The target was Immunity protein 51 of a polymorphic toxin system, from Mycobacteriaceae; the sequence shown may be one domain of it. The binder was a nanobody, and residues in both chains are numbered sequentially as shown.

Target sequence: MDPFFLDDEDPASVALLLSTGDLTVDAAVEAHGHTPNGDFWTGVAEYLISNYRPDLSDVFEFDPEAGTFAAYGNRDQLLALADLMRPAVTDSDAIGALISTATAAGHEFDD
Starting nanobody, the first reference: EVQLVESGGGVVQPGGSLRLSCVASRIISPTSTKAWYRQTPGNQRDWLATIFRSDRTEYADSVKGRFTVSRDNAKNTVYLQMNSLRPEDTALYYCRDRVHQYWGQGTLVTVSS

Computed backbone of the complex, before any changes:
Amino acid sequence: MDPFFLDDEDPASVALLLSTGDLTVDAAVEAHGHTPNGDFWTGVAEYLISNYRPDLSDVFEFDPEAGTFAAYGNRDQLLALADLMRPAVTDSDAIGALISTATAAGHEFDD
Amino acid sequence: EVQLVESGGGVVQPGGSLRLSCVASRIISPTSTKAWYRQTPGNQRDWLATIFRSDRTEYADSVKGRFTVSRDNAKNTVYLQMNSLRPEDTALYYCRDRVHQYWGQGTLVTVSS
């Protein structure tokens, strides 16, 4: 699951969590003009879903905080979301390219 | 440090009502997703209800139509209104903040003739 945490203690209430603000990619996010907070990573999730996994549109509740990305939904769909996001969360070149491409396409990050 | 405090538990007759409160500390966002659980001795905690940041709510089948979760953001408080209570609703009731992974200490509800 790294760097994500899956809270599946109750199968009816599964959460995918990411602690923000201490990731190695934070410097790249800031260099591209964004704050690497929960709202930023929710924007990343929404962009990746709309472009690569539109079948995951509208299946999650997002709950961003300054220090945490949070998504609630089905366990298997949350695992798919984590896999979709992991390159951006762990690779500074990947997140930098994503920000550039998403911005050029008109995507707004709410950070 | 206690970040969530439940209250409002007590003894009530079958068919009665109670409203539980969960007051969150100021470090917890009033709009963060909150959930209610209950636990009987020797069993795992059972999920009951969730109120999301969007104010959308979800309920376990066992309480649908009898329990209502709501919040008052100005008071940083989440409520569980429990109606038509039954002896099987007797339990320790917990509030949880999902984003920060905090649990309250619980408030005891006893439904007994």
């Amino acid at each position: 699951m790294d760097p994500f945490f899956l809270d599946d203690e109750d199968p009816a209430s599964v959460a995918l969590l990411l602690s923000t603000g201490d990731l190695t990619v934070d410097a790249a996010v800031e260099a591209h003009g964004h704050t690497p907070n929960g709202d930023f990573w929710t924007g990343v999730a929404e962009y990746l879903i709309s472009n690569y996994r539109p079948d995951l549109s509208d299946v999650f509740e997002f709950d961003p905080e300054a220090g945490t990305f949070a998504a609630y939904g089905n366990r298997d769909q949350l695992l798919a979301l984590a896999d979709l996001m992991r390159p951006a969360v762990t690779d500074s070149d990947a997140i930098g390219a994503l920000i550039s491409t998403a911005t050029a396409a008109g995507h707004e990050f709410d950070d | 440090e206690v970040q969530l405090v439940e209250s409002g538990g007590g003894v009530v007759q079958p068919g009665g009502s109670l409203r539980l409160s969960c007051v969150a500390s100021r470090i917890i966002s009033p709009t963060s997703t909150k959930a209610w659980y209950r636990q009987t001795p020797g069993n795992q905690r059972d999920w009951l209800a969730t109120i999301f940041r969007s104010d959308r709510t979800e309920y376990a089948d066992s309480v649908k139509g009898r329990f209502t979760v709501s919040r008052d953001n100005a008071k940083n408080t989440v409520y569980l209104q429990m109606n038509s209570l039954r002896p099987e609703d007797t339990a320790l009731y917990y509030c949880r903040d999902r984003v920060h992974q905090y649990w309250g200490q619980g408030t005891l509800v006893t439904v007994s003739s």

All structures and outcomes here were computed, not measured, so experiments might show different effects on binding.

The first mutant carried Arg53→Tyr, a replacement in CDR2 of the nanobody. It scored level with the reference, which therefore stayed in place. Arg53 had rested against Asp63 and Pro64 of the target, paired its charge with Asp63 and Glu65, and hydrogen-bonded to the backbone of Pro64. Tyr53 kept only the contact with Asp63 and Pro64, and the binder's His100 lost its contact with Glu65. Perhaps the broad aromatic ring made up for the missing charge.

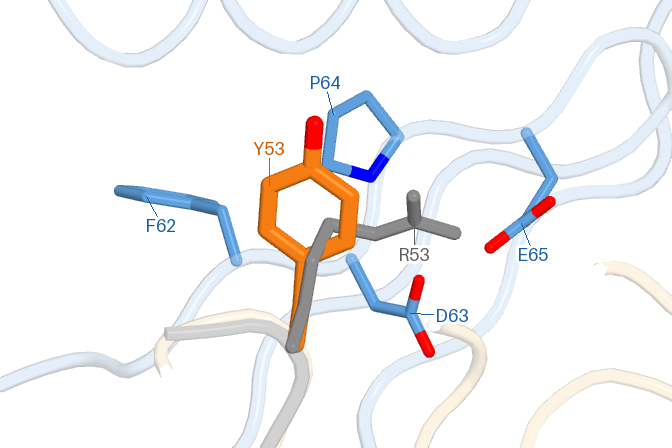
Close-up of Arg53→Tyr, with the old side chain in gray, the new one in orange and target residues Phe62, Asp63, Pro64 and Glu65 in blue. Only one of the repeated predictions is pictured each time, with dashes for its possible hydrogen bonds; a bond that most other predictions lack is treated as absent in the text.

Thr31→Ser came next, in CDR1 of the nanobody. The calculation favored this mutant, and it became the reference. Thr31 had only grazed the target's Asp63, and Ser31 did no more. The replacement removed one methyl group and kept the hydroxyl. The listed contacts do not explain the gain.

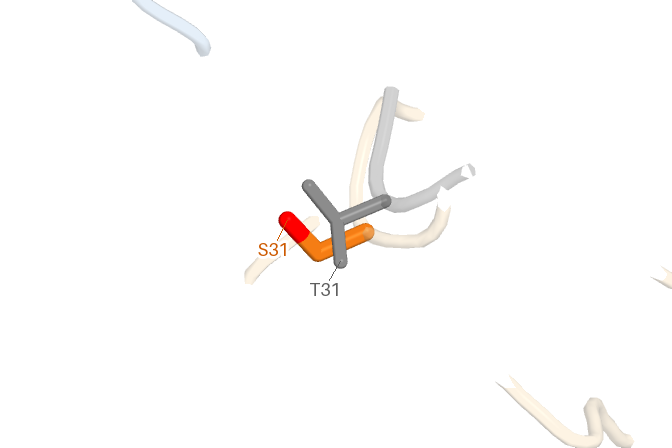
Close-up of Thr31→Ser, with no target residue close enough to be drawn.

In CDR2, the replacement Phe52→Leu was computed to be strongly unfavorable, and the reference was kept. Both side chains lay against the target's Glu61 and Tyr72. Elsewhere in the binder, Thr33 gained a hydrogen bond to Tyr72 and Arg98 one to the backbone of Asp7, while Arg56 no longer lay against Glu61. Leucine is greasy but has no aromatic ring, and the loss of that flat surface beside Tyr72 may have mattered more than the added hydrogen bonds.

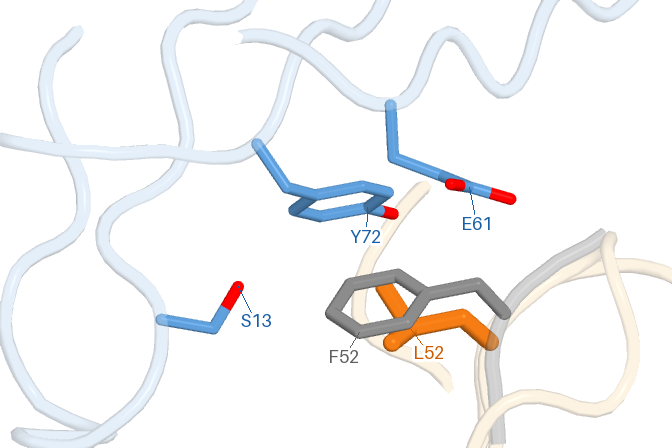
Close-up of Phe52→Leu, with target residues Ser13, Glu61 and Tyr72.

Gln101→Val altered CDR3 of the nanobody. This mutant scored far below the reference and was dropped. Gln101 had formed a hydrogen bond to the target's Asp7 and sat against Leu17. Val101 lost the hydrogen bond and only brushed Leu17, though Ser29 of the binder gained a hydrogen bond to Glu65. Valine has no polar group to offer Asp7, which probably accounts for at least part of the drop.

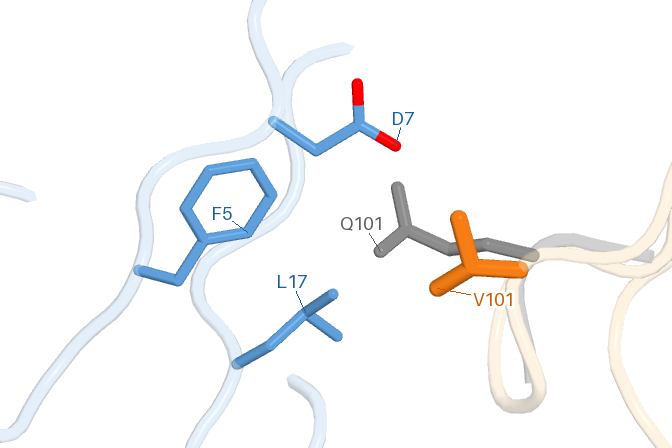
Close-up of Gln101→Val, with target residues Phe5, Asp7 and Leu17.

Also in CDR3, Arg98→Tyr was strongly disfavored by the calculation, leaving the reference unchanged. Arg98 had paired its positive charge with the target's Asp7, hydrogen-bonded to Ser13 and lain against Tyr72. For Tyr98 the model gave no placement that could be trusted, so its new contacts cannot be described. What is certain is that tyrosine lacks the positive charge that had faced Asp7, a likely reason for the result.

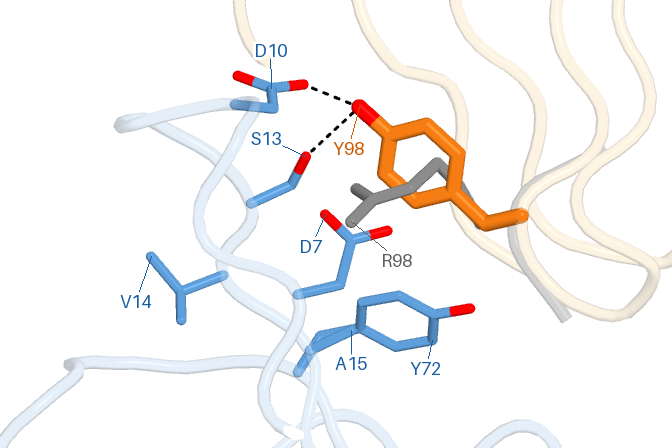
Close-up of Arg98→Tyr, with target residues Asp7, Asp10, Ser13, Val14, Ala15 and Tyr72.

The same position was then given a smaller polar side chain, Arg98→Thr. This mutant too scored far below the reference, which was retained. Thr98 still touched the target's Tyr72, but the salt bridge with Asp7 and the hydrogen bond to Ser13 were gone. Like tyrosine, threonine is uncharged, so the result fits the same inference: this position seems to need a positive charge facing Asp7.

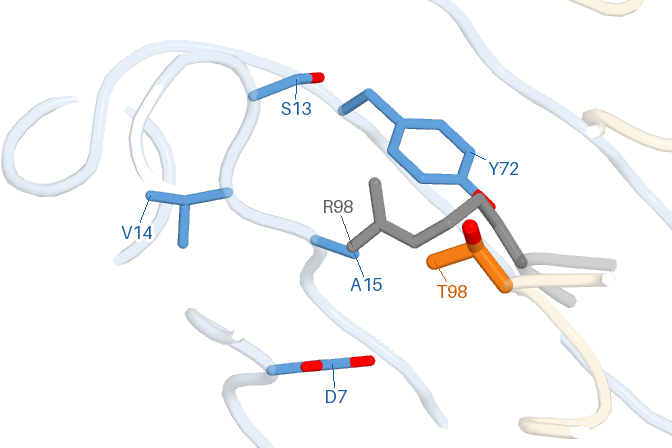
Close-up of Arg98→Thr, with target residues Asp7, Ser13, Val14, Ala15 and Tyr72.

Thr33→Ile, in CDR1, was computed to be strongly unfavorable and was not carried forward. Thr33 had made hydrogen bonds to the target's Asp63 through both its backbone and its side chain, and had lain against Tyr72. Ile33 touched Asp63 and Tyr72 but made neither hydrogen bond. Other binder contacts moved as well: Arg53 lost its contact with Asp63 and its salt bridge with Glu65, Ser54 lost its hydrogen bond to Glu61, and Asp46 came near the like-charged Asp10. Arg45 gained a salt bridge with Glu9, and Phe52 a contact with Asp63. A bulkier, nonpolar side chain probably suited this polar spot poorly.

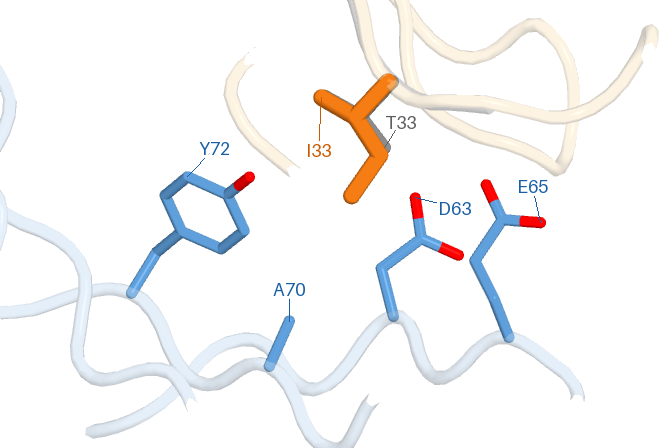
Close-up of Thr33→Ile, the old binder laid onto the new pose, with target residues Asp63, Glu65, Ala70 and Tyr72.

In CDR2, Arg56→Leu exchanged a charged side chain for a greasy one. The mutant scored above the reference and took its place. Arg56 had lain against the target's Glu61 and formed a salt bridge with it; Leu56 kept the contact without the salt bridge. One possible reason is that arginine's charge cost more to strip of water than its pairing with Glu61 returned.

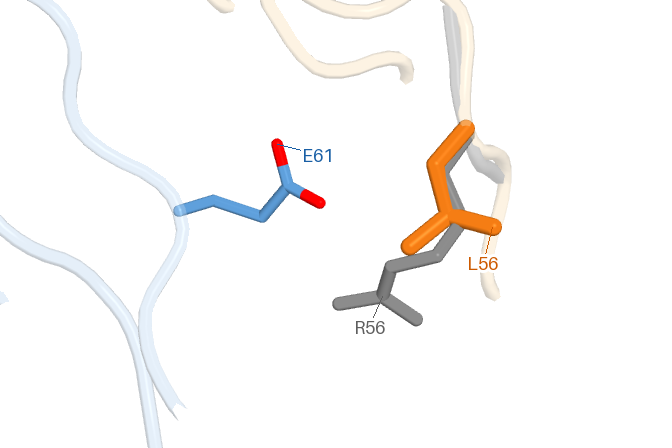
Close-up of Arg56→Leu, with target residue Glu61.

Phe52→Arg returned to the CDR2 position where leucine had been tried. The calculation strongly disfavored it, and the reference stood. Phe52 had rested on the target's Glu61 and Tyr72, whereas Arg52 had no reliable modelled placement. Arginine could in principle pair with Glu61, but it lacks an aromatic ring, as leucine does, and that shared lack may be the reason.

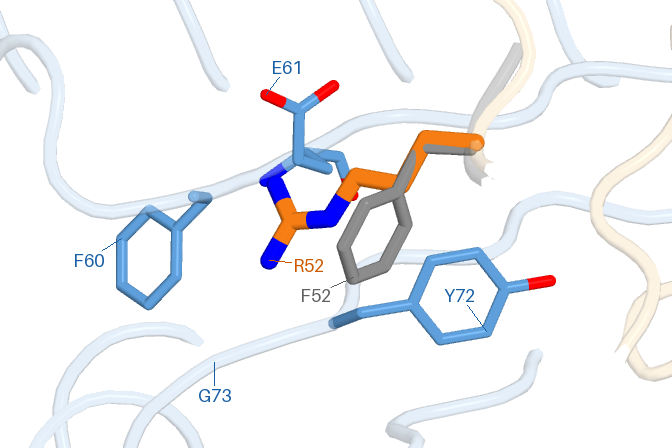
Close-up of Phe52→Arg, the variant laid onto the earlier design's pose, with target residues Phe60, Glu61, Tyr72 and Gly73.

A further replacement at this position was Phe52→His. It was computed to be favorable, and the mutant became the reference. His52 lay against the same two target residues, Glu61 and Tyr72, while the binder's Thr33 lost its side-chain hydrogen bond to Asp63 and kept the one from its backbone. Histidine is aromatic like phenylalanine but also polar, a combination that may suit a site shared by an acid and a tyrosine.

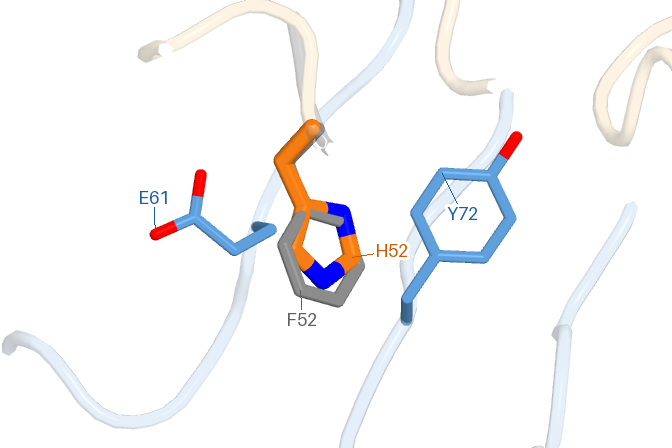
Close-up of Phe52→His, with target residues Glu61 and Tyr72.

Arg53→Asn, in CDR2, scored far below the reference and was set aside. Arg53 had touched Asp63 and Pro64 of the target, formed salt bridges with Asp63 and Glu65, and bonded to the backbone of Pro64. Asn53 touched only Asp63, with one hydrogen bond to it. Thr33 regained its hydrogen bond to Asp63, but Trp47 lost its backbone hydrogen bond to Asp10 and its contact with Ser13, and Arg98 its hydrogen bond to Ser13. Asparagine is probably too short to cover the surface that arginine or tyrosine can reach.

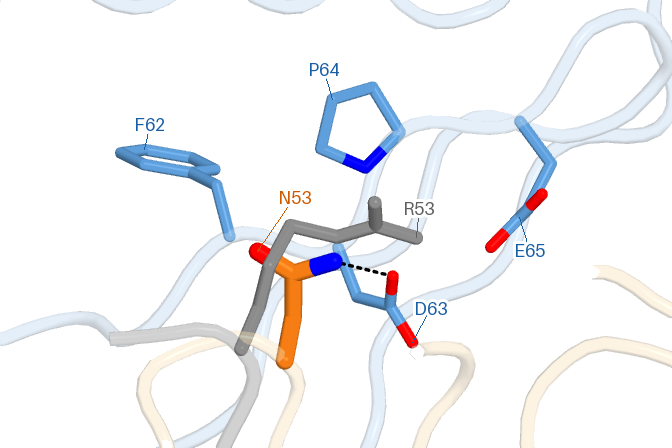
Close-up of Arg53→Asn, with target residues Phe62, Asp63, Pro64 and Glu65.

Val99→Leu, a small enlargement in CDR3, was strongly disfavored by the calculation, so the reference held. Val99 had lain against the target's Asp63, Glu65, Thr68 and Ala70, with a backbone hydrogen bond to Tyr72. Leu99 kept the first three contacts but lost Ala70 and the hydrogen bond. His100 also lost its contact with Glu65, while Ser29 and Thr33 gained hydrogen bonds to Glu65 and Asp63. The extra bulk may have disturbed a close fit.

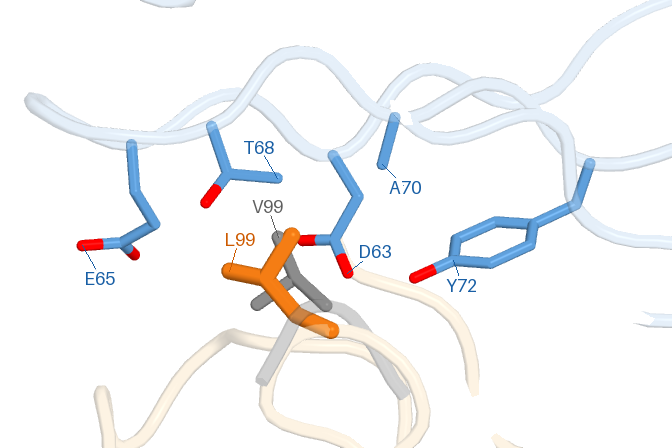
Close-up of Val99→Leu, with target residues Asp63, Glu65, Thr68, Ala70 and Tyr72.

Arg96→Ser, in CDR3, was computed to be strongly unfavorable, and the reference was kept. Arg96 had formed a salt bridge with the target's Asp7; Ser96 made no lasting contact with the target. Trp47 lost its backbone hydrogen bond to Asp10, Arg98 its contact with Tyr72, and Val99 its contact with Asp63. Serine is short and uncharged, so the lost pairing with Asp7 is a plausible cause.

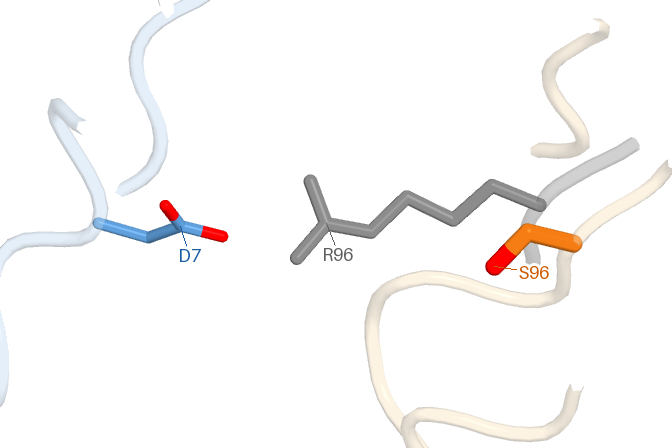
Close-up of Arg96→Ser, with target residue Asp7.

Arg53→Met put a long, uncharged side chain in CDR2. This mutant scored far below the reference and was dropped. Met53 still touched the target's Asp63 and Pro64, as Tyr53 had, but made no salt bridge or hydrogen bond. Elsewhere, Trp47 exchanged its backbone hydrogen bond to Asp10 for a side-chain one and lost Ser13, Val99 lost Ala70, Thr33 gained a hydrogen bond to Asp63, and Arg96 gained a salt bridge with Glu9. Methionine offers neither arginine's charge nor tyrosine's ring, which may be why it fell short.

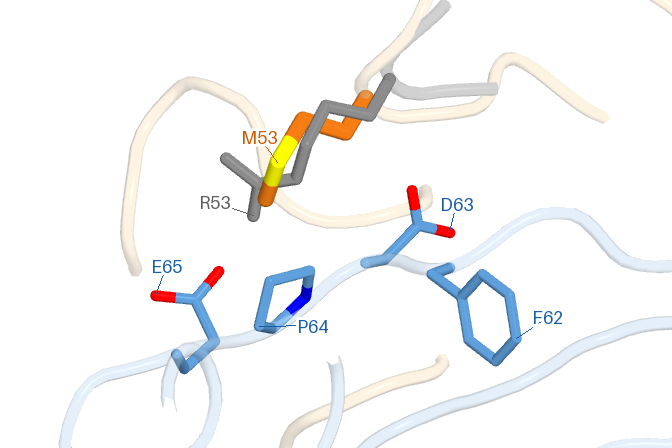
Close-up of Arg53→Met, with target residues Phe62, Asp63, Pro64 and Glu65.

Ser32→Thr, in CDR1, scored level with the reference, which was not replaced. Ser32 had made only slight contact with the target's Asp63 and Glu65. Thr32 settled against Glu65, and the neighboring Thr33 gained a hydrogen bond to Asp63. These apparent gains did not show in the score, and the contacts do not say why.

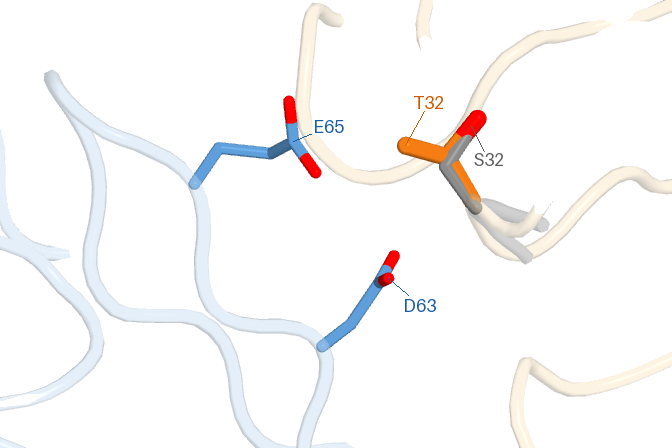
Close-up of Ser32→Thr, with target residues Asp63 and Glu65.

Thr33→Met, in CDR1, was strongly disfavored by the calculation, and the reference remained. Thr33 had made a backbone hydrogen bond to the target's Asp63 and lain against Tyr72. Met33 could not be placed with confidence. Methionine, like isoleucine, is larger than threonine and has no hydroxyl, so either difference may have counted against it.

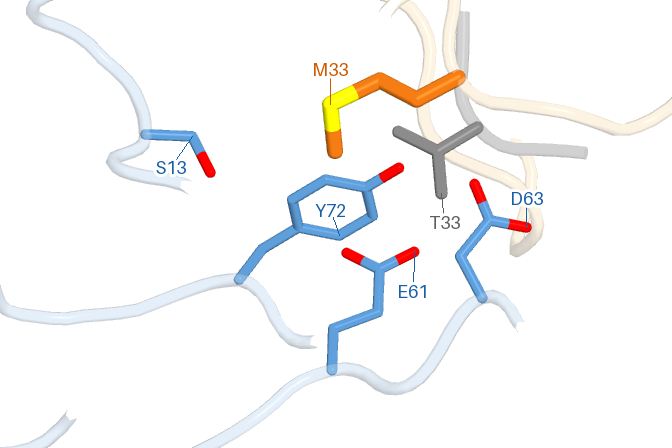
Close-up of Thr33→Met, with target residues Ser13, Glu61, Asp63 and Tyr72.

His52→Asn, in CDR2, scored far below the reference and was not adopted. His52 had rested on the target's Glu61 and Tyr72, but Asn52 had no dependable modelled position. Asparagine is polar but not aromatic, which suggests that polarity alone was not enough here.

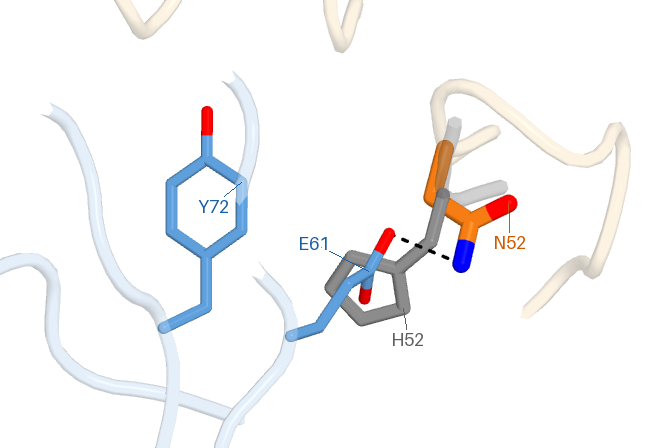
Close-up of His52→Asn, with target residues Glu61 and Tyr72.

The best design overall was therefore the reference carrying Thr31→Ser, Arg56→Leu and Phe52→His, computed to be far more favorable than the starting nanobody.

Final nanobody: EVQLVESGGGVVQPGGSLRLSCVASRIISPSSTKAWYRQTPGNQRDWLATIHRSDLTEYADSVKGRFTVSRDNAKNTVYLQMNSLRPEDTALYYCRDRVHQYWGQGTLVTVSS

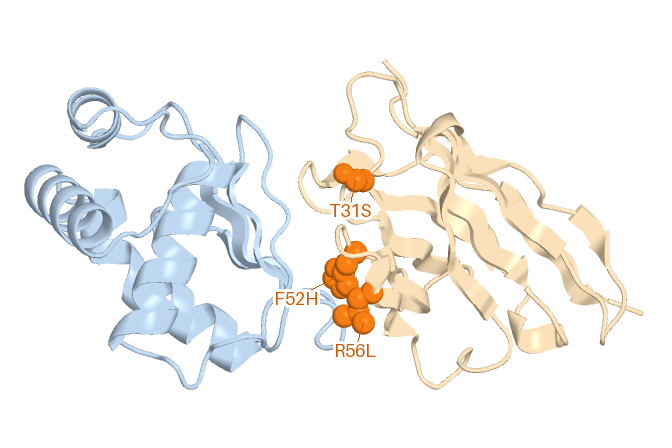
The whole final complex, with the target in pale blue, the binder in pale orange and the side chains that differ from the start as orange spheres.

For this target, the predictions favor a binder that meets an acidic surface with a few well-placed charges and an aromatic contact. In CDR3, Arg96 and Arg98 both face the target's Asp7, and every uncharged replacement tried there was strongly disfavored. Gln101 appears to need its polar group for Asp7, and Val99 its modest size, though each rests on a single replacement.

In CDR2, position 52 favors an aromatic side chain against Glu61 and Tyr72: histidine scored above phenylalanine, while leucine, arginine and asparagine fell far below. Position 53 favors arginine, with tyrosine a possible equal, though that was tested only in the starting design; asparagine and methionine are best avoided. At position 56, leucine is favored over arginine, so not every salt bridge is worth keeping.

In CDR1, the predictions favor threonine at position 33 over larger, nonpolar side chains. Serine is favored at 31 for reasons the contacts do not reveal, and serine and threonine look interchangeable at 32. Trp47 touches Asp10, Ala12 and Ser13 but was never replaced, so its own needs remain untested.